Tuning a nanobody against an ASPIC/UnbV domain

The starting design is a 126-residue nanobody that meets the strands and loops of an ASPIC/UnbV domain-containing protein from Thermoanaerobaculum with all three of its binding loops, the CDRs. Every structure and outcome here is computed, with no affinity measurements behind it.

Target: MKGYREVKVTLTGKRITCDPDPAVLYYKAGPDCVRFTFPGIPKNVDSVVIRWKDGQRPLFAGMGSAPSSVGSHLPDLITQGNCQVDGRYPYAVELYDAHGQLVAEVDPEVENQGDPP

Starting nanobody: EVQLVESGGGLVQAGDSLRLSCTASGRTFRIALVAWFRQAPGKEREFVSVIRRRSGITDYADSVRGRFSISADSAKNTVYLQMNSLKPEDTAVYYCAVAPGIVAAYIRDPDFYDHWGQGTQVTVSS

The predicted pose of the binder on its target:
């Protein structure tokens, strides 16, 4: 693990965003991990799912969901890039309520490179 | 950036069918939600139908439910609106609109959508 790039997932009114988008990783120099944080996600969100887009090989080991508890609810989710292939890797962040209903979704990307230009 | 082109509009008789197409180009993986809206002269834009690109889940305005069907062909980056049993009150300019995310409470709100096509005219004569 050569460090992480924080991606803040926020849902404010009509907008769900990931910042930064793209999240830039450097598999030789670092950072080579994404740390998802959830500042400003409504308390009715119970769980998060991170999904790769169809036709992409998984960039990250350990991509998954993180169920929350009532209150302070979504833990940080850390993923590591294991792919030493340059490219853009789209994914989805899906937020669900306690009844399994989708609250919000956003479709950002990771830009994976060996070293900074 | 995403660019949208609608096609398939025209002049038809009541009871006829039309299929509208909305083809996207550019960063299409950024599209999470595709909707059709329509606007008749002197009226506000009205929600018609929406599809969630990943799940395929759809929704419809009550005025078109059972007559219209939305579908997607991801290989062609195209969304279709099949319009059956057309009525004169369906006469409008039909717009496709896309958003890079979904907030379930706002999928029928035109202000939620970031990119709009130029529209295609549908005219249904009695």
């Amino acid at each position: 693990m050569k460090g992480y790039r924080e991606v803040k997932v926020t849902l404010t009114g009509k907008r769900i965003t990931c910042d930064p988008d793209p999240a830039v990783l450097y598999y030789k120099a670092g950072p080579d991990c994404v740390r998802f944080t959830f500042p400003g996600i409504p308390k009715n969100v119970d769980s998060v799912v991170i999904r790769w887009k169809d036709g992409q090989r998984p960039l990250f080991a350990g991509m998954g969901s993180a169920p929350s508890s009532v209150g302070s609810h979504l833990p940080d989710l850390i993923t590591q890039g294991n792919c030493q292939v340059d490219g853009r890797y789209p994914y989805a962040v899906e937020l669900y309520d306690a009844h399994g209903q989708l609250v919000a979704e956003v479709d950002p990307e990771v830009e994976n490179q060996g070293d900074p230009p | 950036e995403v660019q949208l082109v609608e096609s398939g509009g025209g002049l038809v008789q009541a009871g006829d069918s039309l299929r509208l197409s909305c083809t996207a180009s550019g960063r299409t993986f950024r599209i999470a939600l595709v909707a059709w809206f329509r606007q008749a002269p002197g009226k506000e834009r009205e929600f018609v139908s929406v599809i969630r690109r990943r799940s395929g889940i759809t929704d419809y305005a009550d005025s078109v439910r059972g007559r219209f069907s939305i579908s997607a062909d991801s290989a062609k980056n195209t969304v279709y609106l099949q319009m059956n049993s057309l009525k004169p009150e369906d006469t409008a300019v039909y717009y496709c609109a896309v958003a890079p995310g979904i907030v379930a409470a706002y999928i029928r709100d035109p202000d939620f959508y970031d990119h709009w096509g130029q529209g295609t005219q549908v005219t249904v004569s009695s």

Numbering runs sequentially along each chain, not by an antibody scheme. In CDR3, the binder's I102 and A104 form backbone hydrogen bonds with target E105 and V103, while its Y106, D109 and F112 gather around target K14. Arginines in CDR1 and CDR2 reach the target's acidic residues. Each round makes one swap in the binder and compares it with the reference, the best design so far.

Round 1. Q: F112, in CDR3, rests against target K14. Is F112W predicted to improve, impair or maintain binding? A: It is predicted to impair binding severely. The variant has no reliable modelled pose. Tryptophan is still aromatic, but its larger double ring may not fit beside the lysine.

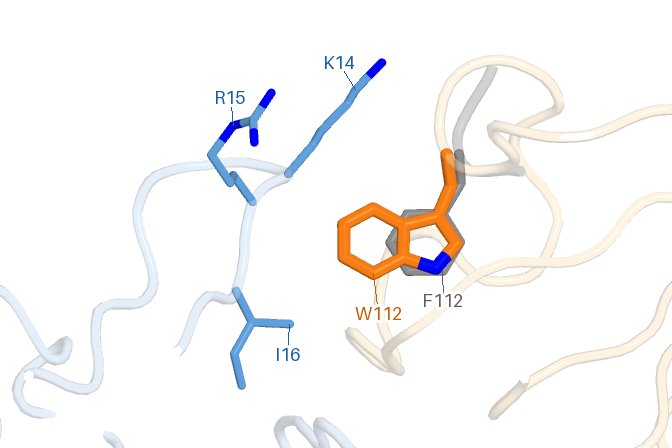
F112W near target K14, R15 and I16, with the old side chain gray, the new one orange and target residues blue. Throughout, dashed lines are the polar contacts of just the one model drawn; the text goes by what most predictions agree on, which may be fewer bonds.

Round 2. Q: Y106, also in CDR3, lies against target K14. How does Y106D alter recognition of the target? A: Predicted recognition worsens sharply, and no convincing pose emerges. An acid might seem a natural partner for lysine, but the ring's contact with that long side chain probably matters more.

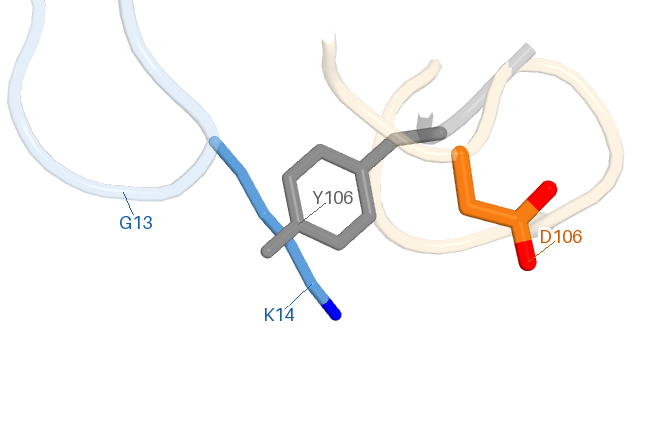
Y106D laid onto the earlier design's pose, with target G13 and K14.

Round 3. Q: R30, in CDR1, forms a salt bridge with target D21. Does R30N gain or lose predicted affinity? A: It is predicted to lose affinity. The bridge disappears and asparagine only grazes target D107, though the binder's Y106 picks up target G13. A short, neutral side chain seems poorly suited to this acidic patch.

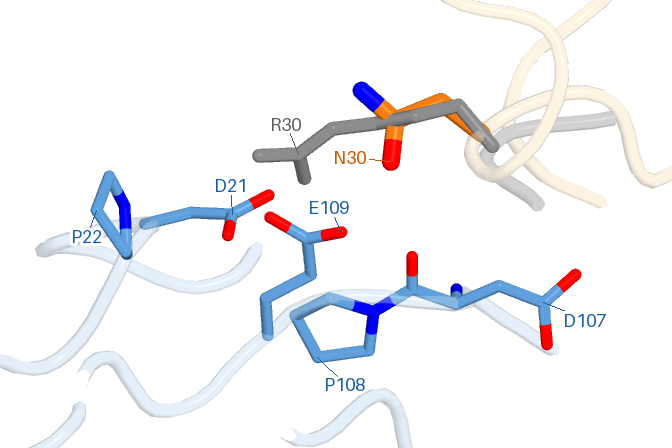
R30N near target D21, D107 and E109.

Round 4. Q: How does R30K rate as a change to that same partner of target D21? A: Neutral, the prediction suggests. Lysine keeps the salt bridge, so a long, positive side chain appears to be enough here. The reference retains arginine.

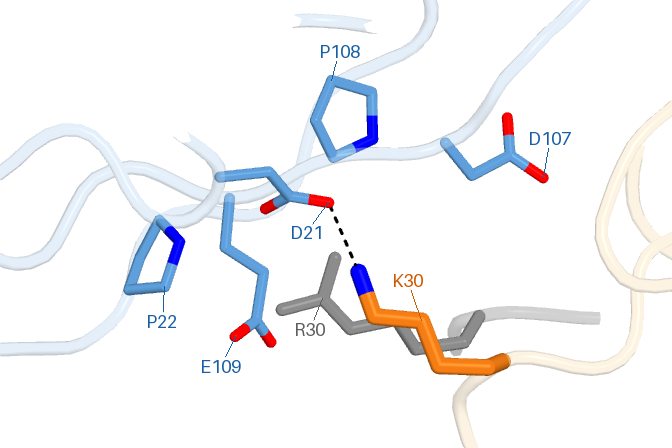
R30K near target D21, D107 and E109.

Round 5. Q: R52, in CDR2, leans on target L102. Is R52E expected to improve, impair or maintain binding? A: A large impairment is expected, with no dependable pose. Glutamate offers less carbon chain to lay against leucine, and its negative charge may be unwelcome near target E105.

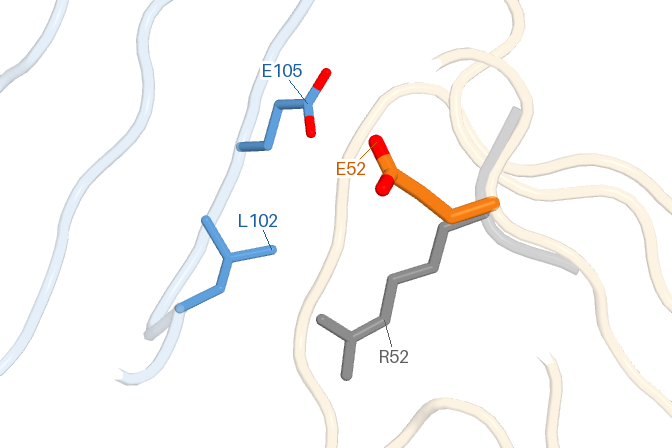
R52E laid onto the earlier design's pose, with target L102 and E105.

Round 6. Q: Y106 contacts target K14. What does Y106F, which removes only the hydroxyl, do to recognition? A: Computed recognition is essentially unchanged. Phenylalanine sits against target G13 and K14, suggesting that the ring does the work. Tyrosine stays in the reference.

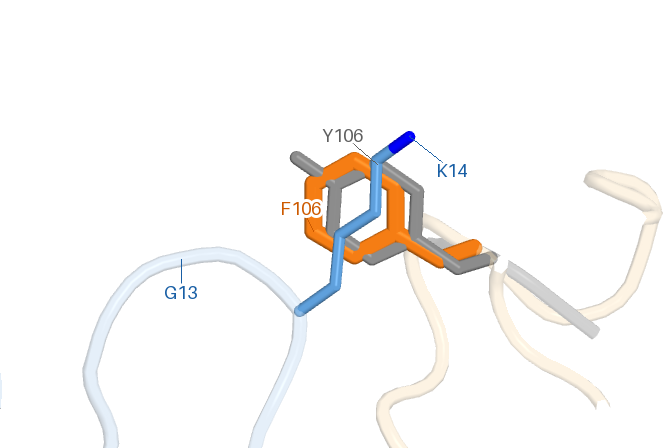
Y106F beside target G13 and K14.

Round 7. Q: R54, in CDR2, packs against target R51 and K53 and forms salt bridges with E94 and E105. Does computed affinity rise or fall with R54K? A: Predicted affinity falls. Lysine bridges to target E105 and D107, but loses E94 and the packing, and sits near the like charge of K53. Elsewhere, the binder's F29 leaves target E109 and its Y106 gains G13. Arginine's flat, broad tip probably suits this mix of charges better.

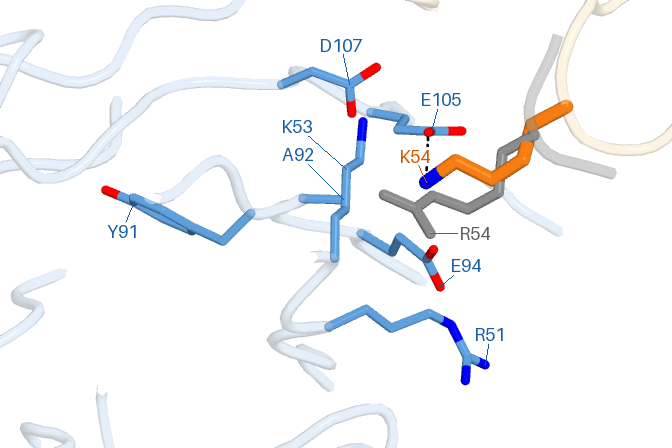
R54K among target R51, K53, E94, E105 and D107.

Round 8. Q: Neighbouring R53 forms a salt bridge with target D107. How does R53L rate? A: It is predicted to be neutral. Leucine makes no lasting contact with the target, so the bridge apparently contributes little, perhaps because water competes for both charges. The reference keeps R53.

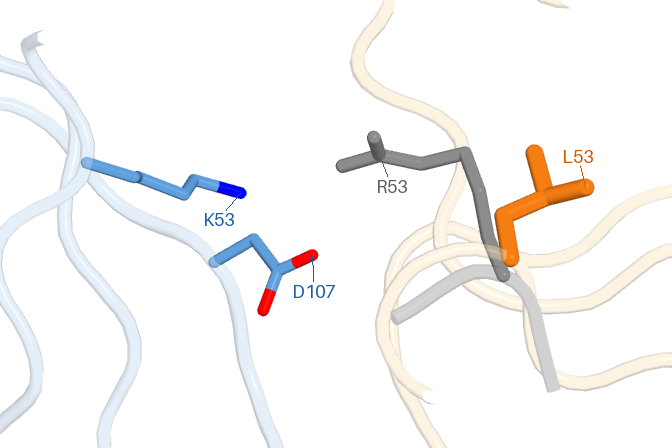
R53L near target K53 and D107.

Round 9. Q: The binder's D109, in CDR3, forms a salt bridge with target K14. Is D109E predicted to improve, impair or maintain binding? A: It is predicted to improve binding, and D109E joins the reference. Glutamate makes the same bridge, so the contacts alone don't explain the gain. Its extra carbon may let the charges meet more comfortably.

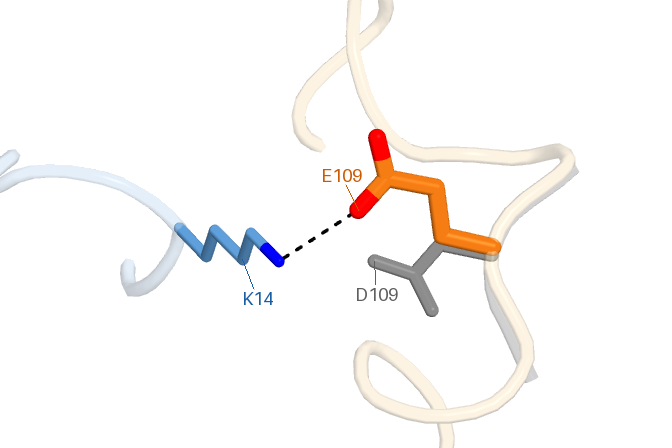
D109E beside target K14.

Round 10. Q: Y106 still rests on target K14. How does Y106T alter recognition? A: Recognition is predicted to worsen greatly, and the variant finds no trustworthy pose. Threonine is small and branched, and presumably cannot cover the lysine as a ring does.

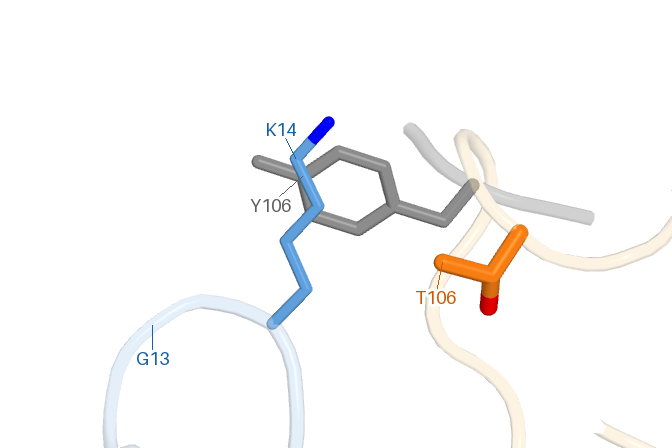
Y106T near target G13 and K14.

Round 11. Q: The binder's I102 touches target L102 and E105 and shares a backbone hydrogen bond with E105. Does I102L gain or lose modelled affinity? A: It loses a great deal of predicted affinity. Yet leucine keeps those contacts and adds target A104, while the binder's F29 and R30 gain target P90 and E109, respectively. The contacts don't account for the loss. Possibly isoleucine, which branches nearer the backbone, better supports an extended shape for strand pairing.

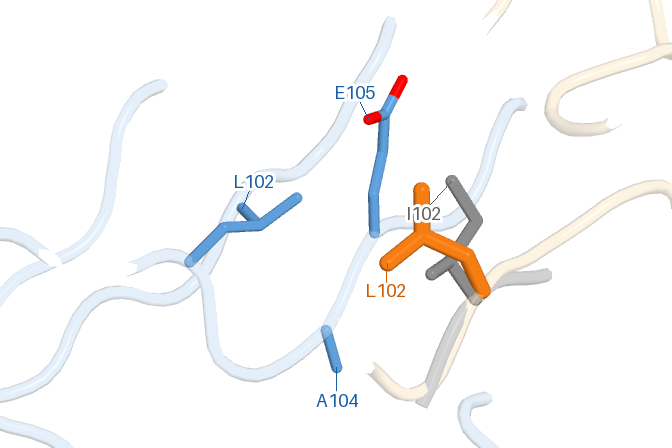
I102L against target L102, A104 and E105.

Round 12. Q: G101, in CDR3, only brushes target I16, E105 and V106. How does G101Y rate? A: Beneficial, by the prediction, so the reference now carries G101Y and D109E. Tyrosine hydrogen-bonds to the backbone of target K14 and nestles against R15, I16 and V106. The binder's R30, V103 and Y106 gain contact with target E109, R15 and G13, respectively, while its F29 lets go of target E109. The ring likely fills space that glycine left empty, with the hydroxyl anchoring it.

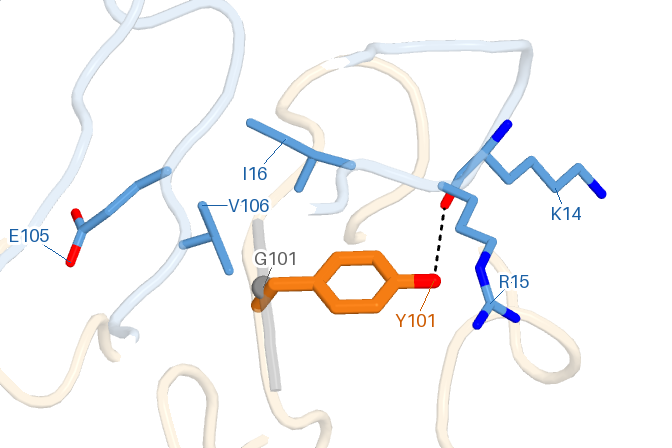
G101Y among target K14, R15, I16, E105 and V106.

Round 13. Q: Y106 now lies on both G13 and K14 of the target. In this setting, is Y106D expected to improve, impair or maintain binding? A: It is expected to impair binding badly. Aspartate touches K14 but not G13, and the binder's E109 loses its bridge to K14. The binder's R30 and V103 also lose their packing on target E109 and R15. The ring may help position residues well beyond its own site.

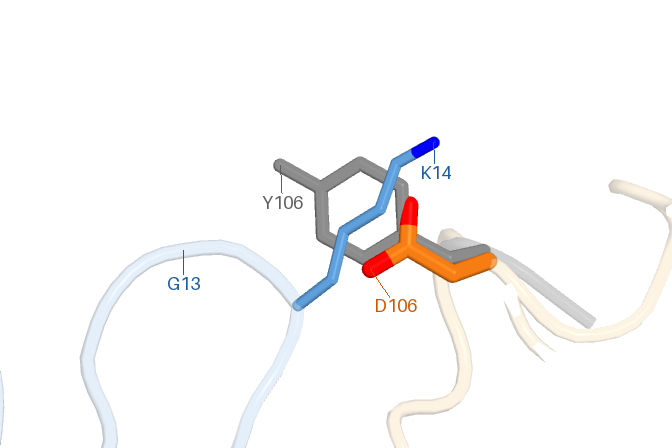
Y106D beside target G13 and K14.

Round 14. Q: In the current reference, R30 bridges to target D21 and E109, hydrogen-bonds to the backbone of D107, and packs against P108 and E109. What does R30S do to recognition? A: Modelled recognition worsens. Serine holds no stable contact, the binder's V103 slips off target R15, and its R54 comes near the like charge of target R51. Serine evidently lacks the reach and charge for this patch.

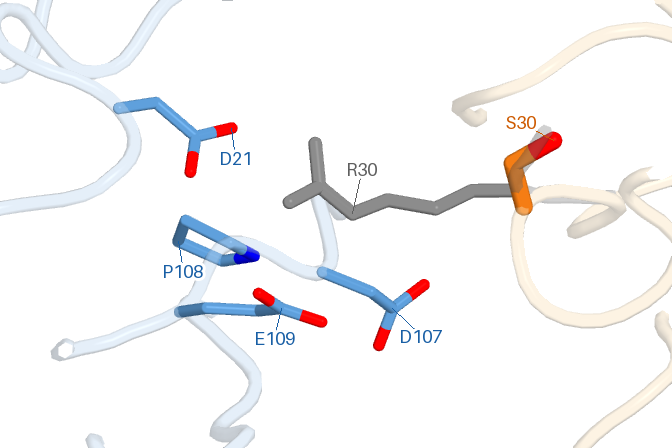
R30S near target D21, D107, P108 and E109.

Round 15. Q: R30 links target D21 with the stretch from D107 to E109. Does computed affinity rise or fall with R30G? A: Predicted affinity falls. Glycine keeps no steady hold on the target, and the rest of the interface is unchanged. That points to the missing long, positive side chain as the cause.

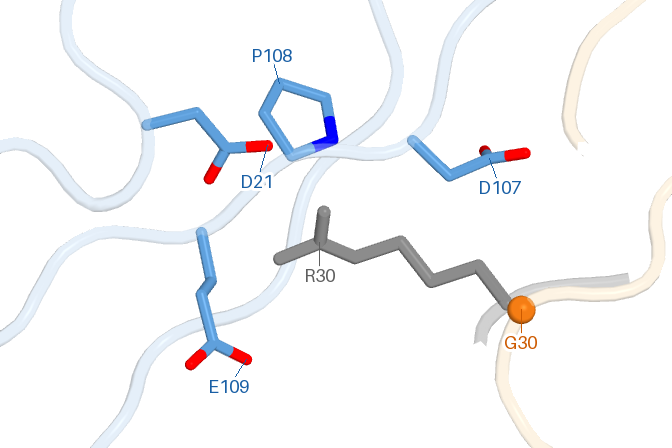
R30G near target D21, D107, P108 and E109.

Round 16. Q: Y106 covers target G13 and K14. How does Y106Q rate? A: Very harmful, according to the prediction. Glutamine reaches K14 but misses G13. The binder's R30 loses its bridge and packing with target E109, its R52 leaves target L102, and its R54 nears the positive target R51. Length alone seems no substitute for a flat ring.

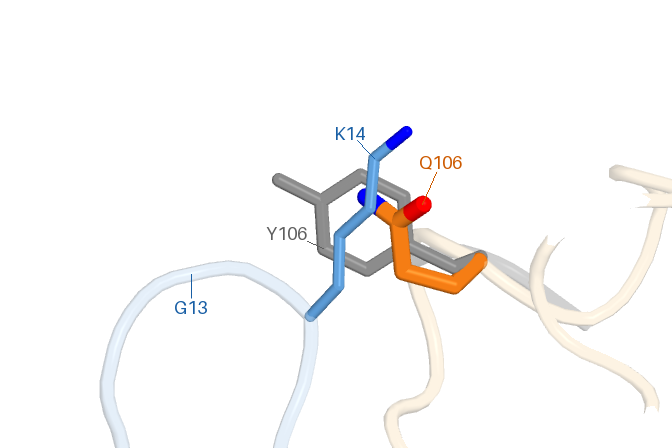
Y106Q beside target G13 and K14.

The best design is G101Y+D109E, which has a confidently modelled interface and is predicted to bind far better than the start.

Final nanobody: EVQLVESGGGLVQAGDSLRLSCTASGRTFRIALVAWFRQAPGKEREFVSVIRRRSGITDYADSVRGRFSISADSAKNTVYLQMNSLKPEDTAVYYCAVAPYIVAAYIREPDFYDHWGQGTQVTVSS

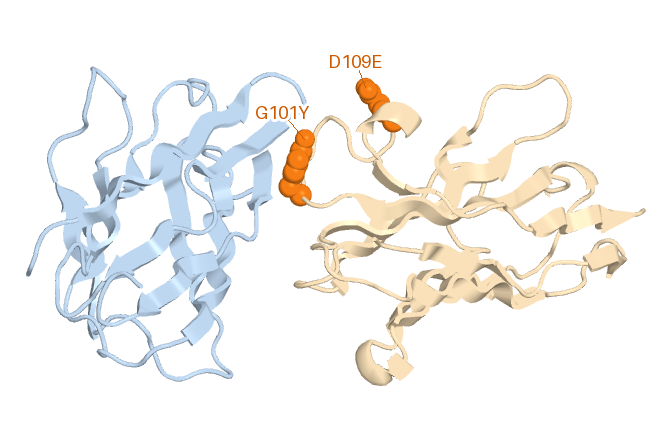
The final complex, with the target pale blue, the binder pale orange and the side chains of G101Y+D109E as orange spheres.

So what does this target want? The predictions favor a CDR3 that surrounds target K14 with rings and acids: tyrosine or phenylalanine at binder position 106, phenylalanine at 112, and glutamate over aspartate at 109, joined in the final model by a bridge from the binder's D111. They favor tyrosine at binder position 101, against target R15, I16 and V106, and isoleucine at 102, where the two backbones pair.

In the other loops, they favor a long, positive side chain at binder position 30, facing target D21, and arginine at 52 and 54, while 53 tolerates leucine. The swaps to avoid are small or polar replacements for the ring at 106, short neutral residues at 30, and glutamate at 52. Even conservative swaps need care, since F112W, I102L and R54K all weaken predicted binding.